Engineer: The target is a bacterial histidine kinase, possibly a single domain: MGCERSHPIFFVLYPLVSLHPIHELLMPHPYHLIVEGNPALIYATRGGSPQKILPILTPFLEKFWRERETFGEYADTPECLVAQLTVRFGFETAEDDFSNIRVGVRFHPEAQYLYWIGLNKDVQVWVPEESYRENPELGLKGCRQWSSS

The starting binder is a nanobody: EVQLLESGGGEVQPGGSLRLSCAASGFTLSSSAMSWYRQAPGKQREWVSTIYSGSYTTYAESVKGRFTISRDNAKNTLYLQMSSLRAEDTAVYYCAKSEYPLRYPYSVDYPDYWGQGTLVTVKP

The predicted pose of the binder on its target:
């Protein structure tokens, strides 16, 4: 349950106007964002379904890559991308000030989706299997790749 | 099927240079993170360098400034340019690929595919 928020009021007022905030509070989907070439892991405790994340992530990355190519800025690209993702997903998508997102170096066993962001602009979605939940340090080796098709 | 074939090894004087090649088939090189490893006699295989998808590269501390990893996407070939070679660089060199995308060269991202290796000998 989204226990730190007054969620019953949202159910009465928001089902017809906005489903996303209420759905995220009732159906948390913890997730990781992972950037190739950087050991930092972004972890968020809710809102991580592909239907929610990909419409935000895809246009964000398209803009990021266009700007890097336009200005010829290639140094520290994994570090820059992690920083910008932290702002975009921790600041602009959180209900509370910075409460949703963490940055660390460990995989969380509760993650339900891991978003892999390649430096070749590829985006892959991974779903943990039982081996990941038993031993999260397996990372992607404990997951299967997700496909919408 | 994934196949990796190293070449370019040989004997070299201290301070000399060699360029190793790894011909790849069965996958698109530019969409994968690729690594070089080496194994000296009696030692564990050790990571040397990784080139990630795109142009980002990383190096073991022992080779920084002396080795350069690169690739030619048109030829689907990985390279390791080695310069200022030392006796400690004597090893069998392997190119390697993980079945899973690599985040960084951690032990849990150990490569799944290996070439046969090419021997580099730096003379005393």
């Amino acid at each position: 349950m989204g226990c730190e928020r007054s969620h019953p009021i949202f159910f009465v007022l928001y089902p017809l106007v906005s489903l996303h905030p209420i759905h995220e509070l009732l159906m948390p989907h913890p997730y990781h964002l992972i950037v190739e070439g950087n050991p930092a892991l972004i972890y968020a405790t809710r809102g991580g379904s592909p239907q929610k994340i990909l419409p935000i992530l895809t246009p964000f990355l398209e803009k990021f890559w266009r700007e890097r190519e336009t200005f010829g800025e290639y140094a520290d690209t994994p570090e820059c991308l992690v920083a910008q993702l932290t702002v975009r997903f921790g600041f602009e998508t959180a209900e509370d000030d910075f409460s949703n997102i963490r940055v660390g170096v460990r995989f969380h066993p509760e993650a339900q989706y891991l978003y892999w962001i390649g430096l070749n602009k590829d985006v892959q979605v991974w779903v943990p299997e039982e081996s990941y939940r038993e031993n999260p340090e397996l990372g992607l080796k404990g997951c299967r790749q997700w496909s919408s098709s | 099927e994934v196949q990796l074939l190293e070449s370019g090894g040989g004997e070299v004087q201290p301070g000399g240079s060699l360029r190793l090649s790894c011909a790849a088939s069965g996958f698109t090189l530019s969409s994968s993170a690729m690594s070089w490893y080496r194994q000296a006699p009696g030692k564990q295989r050790e990571w040397v360098s990784t080139i990630y998808s795109g142009s980002y590269t990383t190096y073991a501390e022992s080779v920084k400034g002396r080795f350069t990893i690169s690739r030619d996407n048109a030829k689907n070939t990985l390279y390791l340019q080695m310069s200022s070679l030392r006796a400690e660089d004597t090893a069998v060199y392997y190119c390697a690929k993980s079945e899973y995308p690599l985040r960084y060269p951690y032990s849990v991202d150990y490569p799944d595919y290996w070439g046969q290796g090419t021997l580099v000998t730096v003379k005393p």

Where do they meet?

Analyst: Numbering each chain sequentially, the binder's CDR2 sits against target loop residues E36, G37, L119 and N120. CDR3 covers target N38 and P39, strand residues W116 and W126, and helical L140 and K141. Every structure, gain and loss described here is a computed estimate, not a measurement.

Engineer: Binder S53 hydrogen-bonds to target E36, N120 and the L119 backbone, while binder Y106 rests on P39. Should we expect S53→L + Y106→V to improve binding?

Analyst: No, expect a large decline, with no reliable pose. Leucine cannot make serine's side-chain hydrogen bonds, a plausible cause, though losing the tyrosine may contribute.

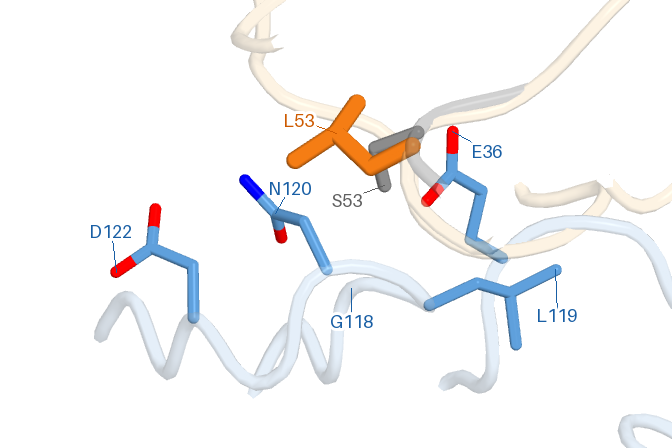
S53→L on the parent's pose near target E36, L119 and N120, with the old side chain gray, the new orange and target residues blue. Throughout, dashed lines are the polar contacts of just the one model drawn; the text follows the consensus of the predictions, so the two can differ.

Engineer: In CDR3, P101 touches target W116, W126 and L140, R103 meets N38 and P39, and V108 grazes E137 and K141. How would you classify P101→D + R103→F + V108→W?

Analyst: Strongly affinity-reducing, by prediction. No dependable complex emerges. Aspartate may be costly in that hydrophobic patch, but the replacements cannot be separated.

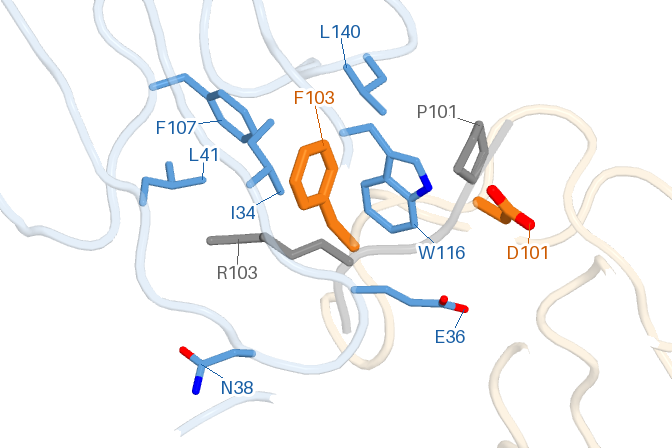
R103→F and P101→D on the parent's pose, near target I34, W116 and L140.

Engineer: Binder T58 has no lasting contact, L102 brushes target E36, G37 and W116, and R103 lies against N38 and P39. With T58→E + L102→I + R103→P, would binding get stronger?

Analyst: Yes, it is predicted to, and this variant becomes the parent. P103 packs against target I34 and W116, and its backbone hydrogen-bonds to those of G37 and N38. Binder E58 stays uninvolved and I102 only skims W116. Proline may shape the loop for backbone pairing, though its contribution is not isolated.

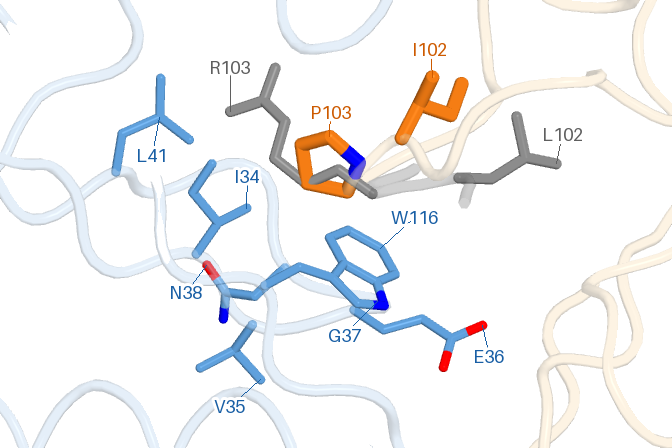
R103→P and L102→I beside target I34, G37, N38 and W116.

Engineer: A33 in CDR1 just reaches target E36, and Y100 in CDR3 lies against W126, L140 and K141. Does A33→K + Y100→T favour binding or disfavour it?

Analyst: The prediction heavily disfavours it, leaving the binder's placement uncertain. Threonine probably covers too little of the tyrosine's patch, and lysine may crowd the interface despite complementing E36's charge.

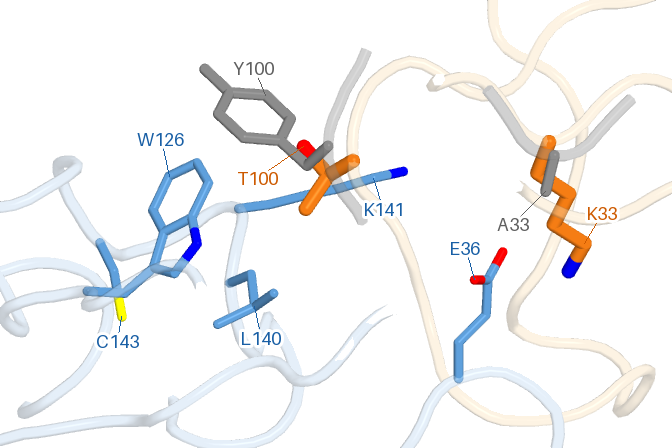
Y100→T and A33→K with target E36, W126, L140 and K141.

Engineer: Binder Y110 hydrogen-bonds through its backbone to target K141. What does Y110→D do to affinity?

Analyst: It raises predicted affinity and is carried forward. D110 holds no persistent contact, so contacts do not explain the gain. Longer-range attraction to the positive K141 is one possibility.

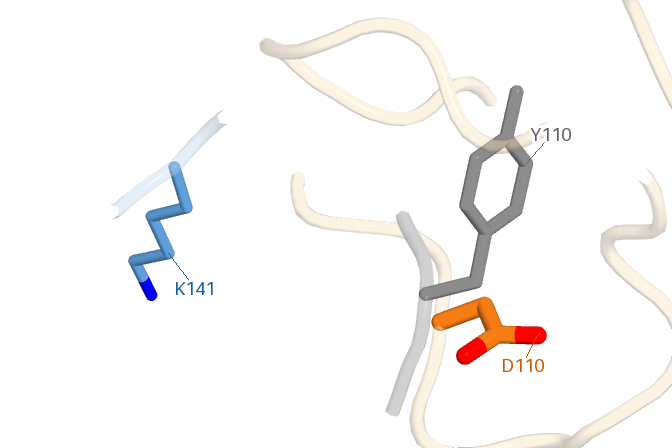
Y110→D near target K141.

Engineer: Neither M34 in CDR1 nor S55 in CDR2 steadily touches the target. Should we expect improvement from M34→V + S55→G?

Analyst: No, expect a decline, so the parent stays. Neither new residue engages the target either. The cause may be indirect, such as altered internal packing or a loop loosened by glycine.

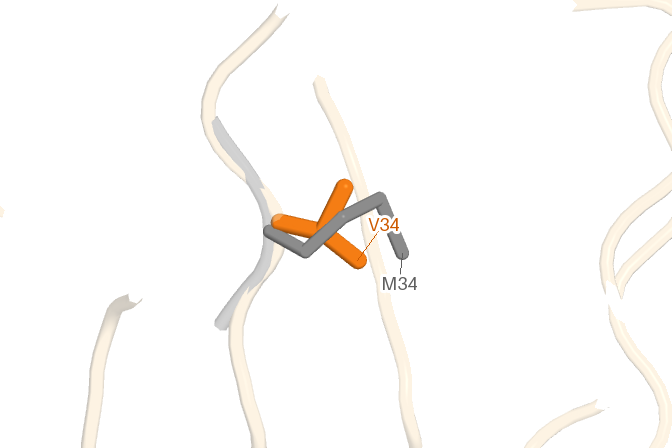
M34→V, with no target residue close enough to draw.

Engineer: Binder Y52 contacts target E36, G37 and L119. P101 sits on W116, W126 and L140, and P103 engages I34, W116, G37 and N38. How does Y52→R + P101→W + P103→Y classify?

Analyst: As sharply affinity-reducing in the prediction, without a convincing pose. Exchanging both prolines for bulky aromatics could crowd the site and reshape CDR3, while arginine may pack less well than Y52.

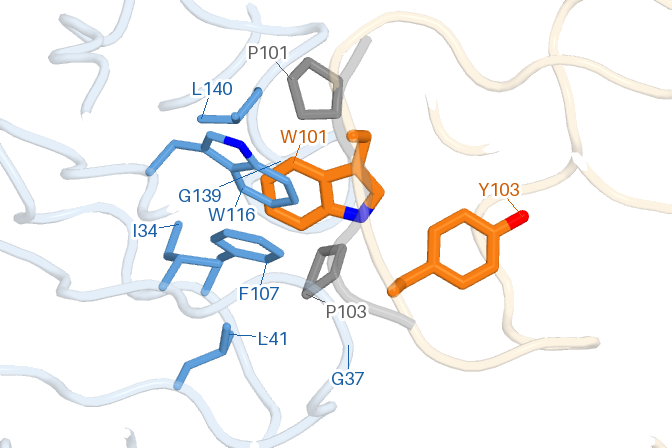
P103→Y and P101→W on the parent's pose, near target I34, W116 and L140.

Engineer: Binder Y104 lies along target G37, N38 and P39, while V108 has no stable partner. Would Y104→V + V108→A strengthen binding?

Analyst: Yes, modelled binding strengthens, making this the parent. V104 keeps the same partners, suggesting this loop needs no aromatic ring, and A108 remains unengaged. Binder P103 actually loses its W116 packing and N38 hydrogen bond, so the contacts leave the gain unexplained.

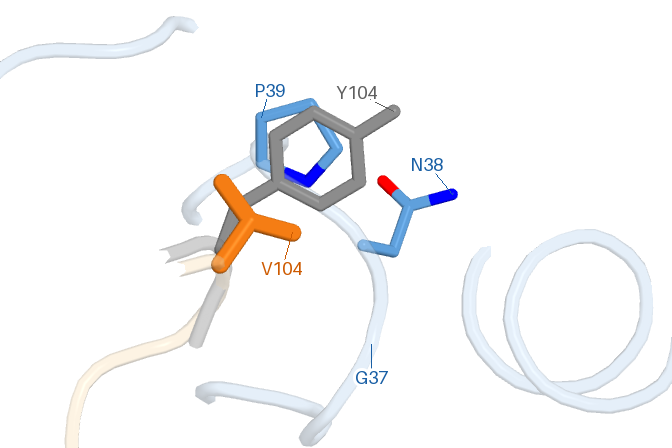
Y104→V against target G37, N38 and P39.

Engineer: Binder Y100 covers target W126, L140 and K141, while P103 touches I34 and bonds to G37's backbone. Is Y100→F + P103→R favourable or unfavourable?

Analyst: Very unfavourable, as computed. F100 keeps those partners and adds W116, but R103 merely grazes P39. Binder P101 loses W126 and L140, and S53 loses a hydrogen bond to N120. New contacts with target Y74, G37 and F107 apparently fail to compensate. Losing either the proline or the tyrosine hydroxyl may shift the interface.

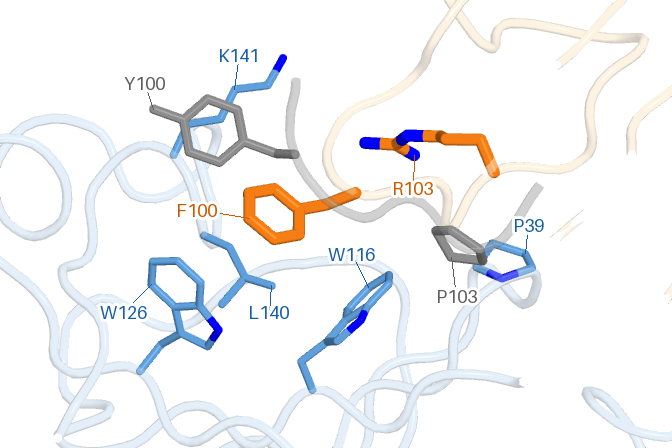
Y100→F + P103→R near target P39, W116 and W126, with the parent laid onto the new pose.

Engineer: Binder P101 nestles among target W116, W126 and L140. What does P101→H alone do to affinity?

Analyst: It greatly reduces predicted affinity, and no trustworthy pose remains. This patch seems to suit proline's compact, nonpolar ring, whereas histidine is larger, more polar and frees the backbone.

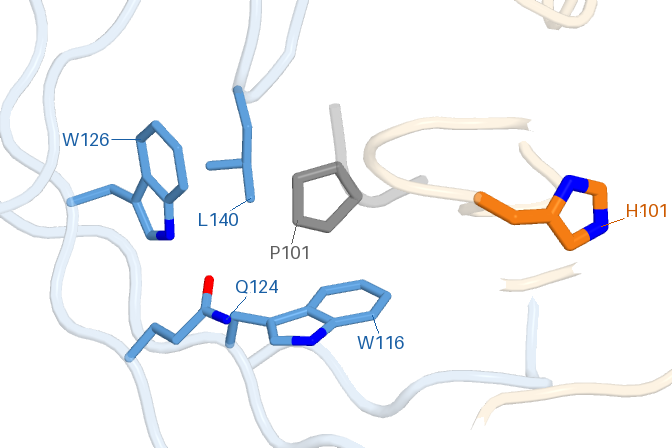
P101→H on the parent's pose, among target W116, Q124, W126 and L140.

Engineer: In CDR2, Y52 touches target E36, G37 and L119, S53 bonds to E36, L119 and N120, and Y56 leans on L119. Should Y52→M + S53→G + Y56→T improve the binder?

Analyst: No, expect a steep decline, with no settled binding arrangement. Removing the serine hydroxyl and both rings probably sacrifices hydrogen bonding and packing together.

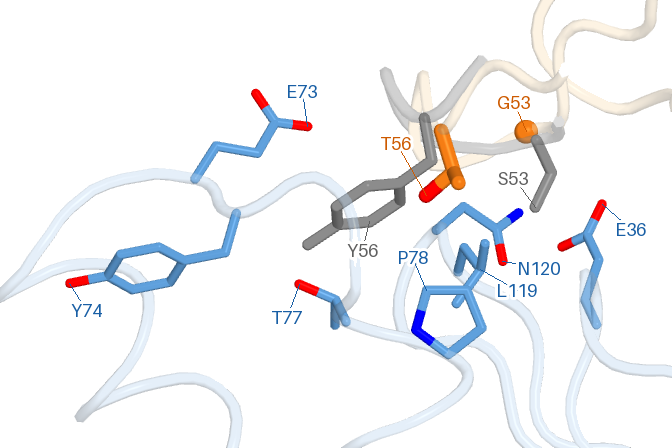
S53→G and Y56→T on the parent's pose, near target E36, L119 and N120.

Engineer: Take those same S53 and Y56 contacts, plus binder Y100 on target W126, L140 and K141. How would you classify S53→I + Y56→R + Y100→N?

Analyst: Strongly affinity-reducing, by computation, and the pose is unresolved. Isoleucine puts hydrocarbon in a polar site, while the other replacements remove aromatic surface, so both loops may suffer.

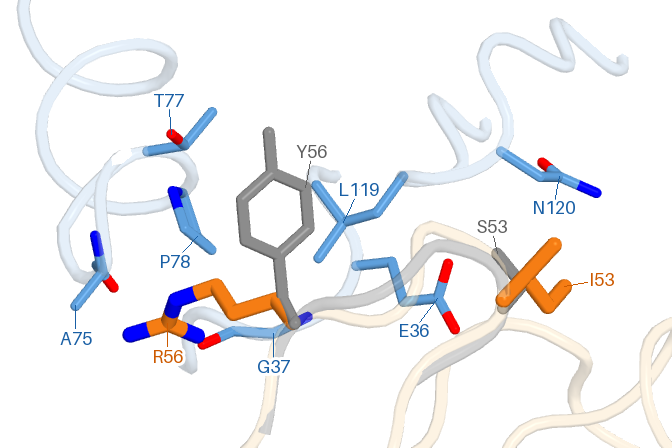
S53→I and Y56→R on the parent's pose, near target E36, P78, L119 and N120.

Engineer: Beside the hydrogen-bonding S53, binder G54 lightly touches target L119 and N120. Would binding get stronger with S53→M + G54→D?

Analyst: No, it is predicted to weaken greatly, without a credible pose. Methionine lacks the hydroxyl, and aspartate may strain the turn or repel target E36.

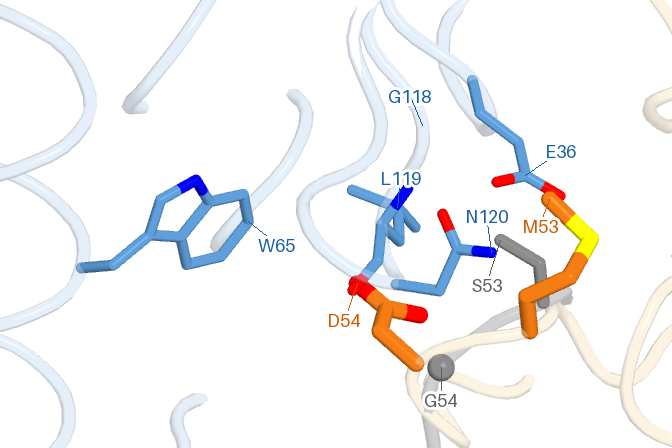
S53→M + G54→D on the parent's pose, near target E36, L119 and N120.

Engineer: Binder Y100 spans target W126, L140 and K141. Does Y100→E alone favour binding?

Analyst: It strongly disfavours modelled binding. E100 retains L140 and K141 but loses W126. Packing against that tryptophan appears more valuable here than a negative charge beside the lysine.

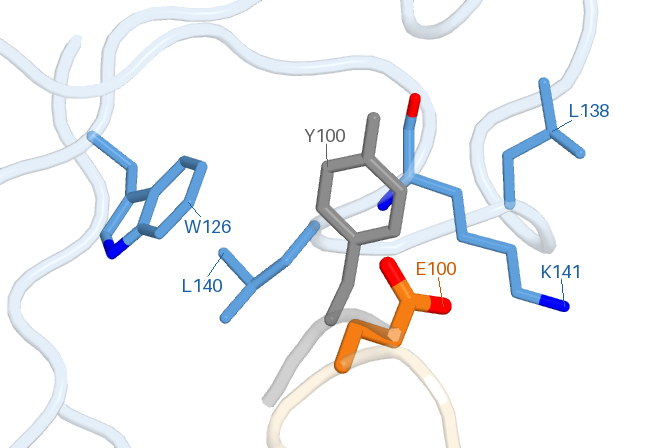
Y100→E with target W126, L140 and K141.

Engineer: Binder D112 forms a salt bridge with target K141, Y100 covers the W126 patch, and P103 meets I34 and G37. What does Y100→L + P103→N + D112→S do to affinity?

Analyst: Predicted affinity falls sharply. L100 keeps tyrosine's partners, and N103 keeps proline's while adding W116 and N38. However, the salt bridge disappears and binder V104 loses G37. Charge pairing, aromatic shape or loop rigidity may outweigh the added contacts.

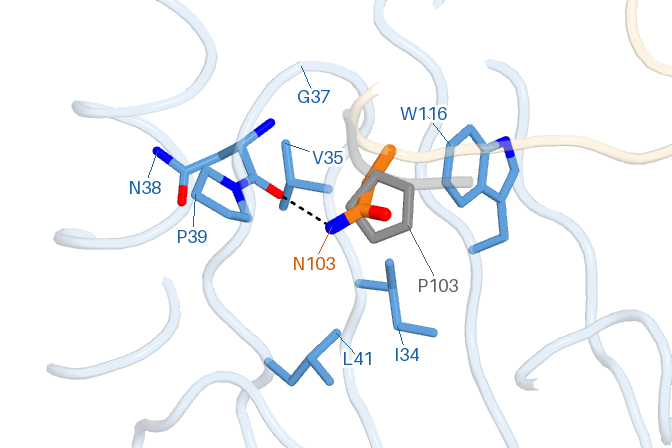
P103→N beside target I34, G37, N38 and W116.

Engineer: Given binder D112's salt bridge to target K141, should we expect improvement from D112→Y alone?

Analyst: No, expect a large decline, with no well-defined complex. Tyrosine cannot supply the negative charge, which suggests the bridge matters, although added bulk could also hurt.

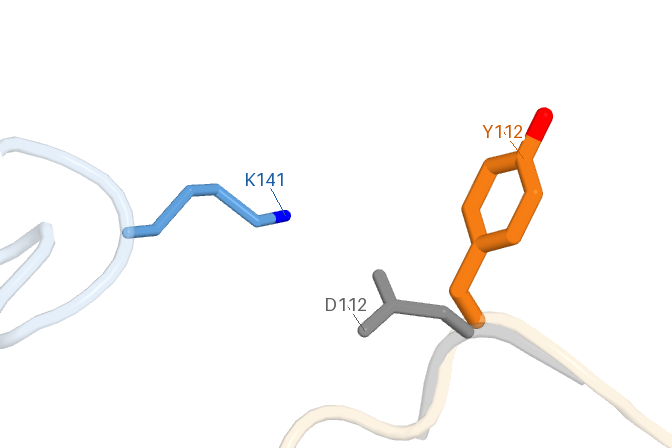
D112→Y on the parent's pose, beside target K141.

Engineer: Which design is best overall?

Analyst: The one carrying T58→E + L102→I + R103→P + Y104→V + V108→A + Y110→D. It has a confidently modelled interface and is predicted to bind far better than the start: EVQLLESGGGEVQPGGSLRLSCAASGFTLSSSAMSWYRQAPGKQREWVSTIYSGSYTEYAESVKGRFTISRDNAKNTLYLQMSSLRAEDTAVYYCAKSEYPIPVPYSADDPDYWGQGTLVTVKP

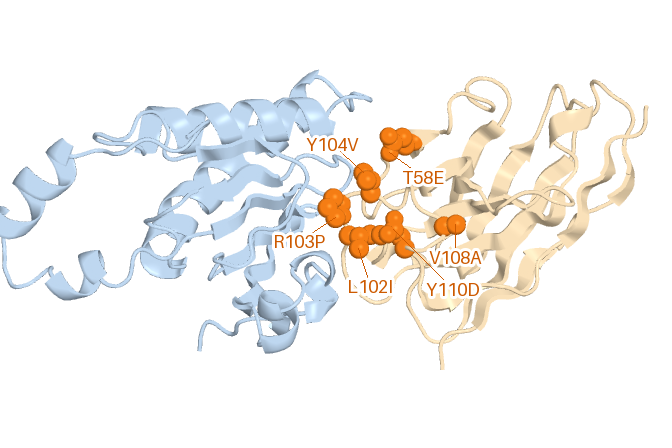
The final complex, with the target pale blue, the binder pale orange and changed side chains as orange spheres.

Engineer: What does this target want from a binder?

Analyst: In CDR2, the predictions favour a small hydrogen-bonding serine at 53 for target E36, L119 and N120, flanked by tyrosines at 52 and 56, though that evidence comes from combined replacements.

In CDR3, single replacements support tyrosine at 100 against target W126, proline at 101 among W116, W126 and L140, and aspartate at 112 facing K141. Aspartate also beats tyrosine at 110. Compact P103 and V104 suit the target's stretch from I34 to P39, though neither is tested alone.

The predictions argue against hydrophobic bulk at binder position 53, larger or charged residues at 101, removing the ring at 100 and neutralizing 112.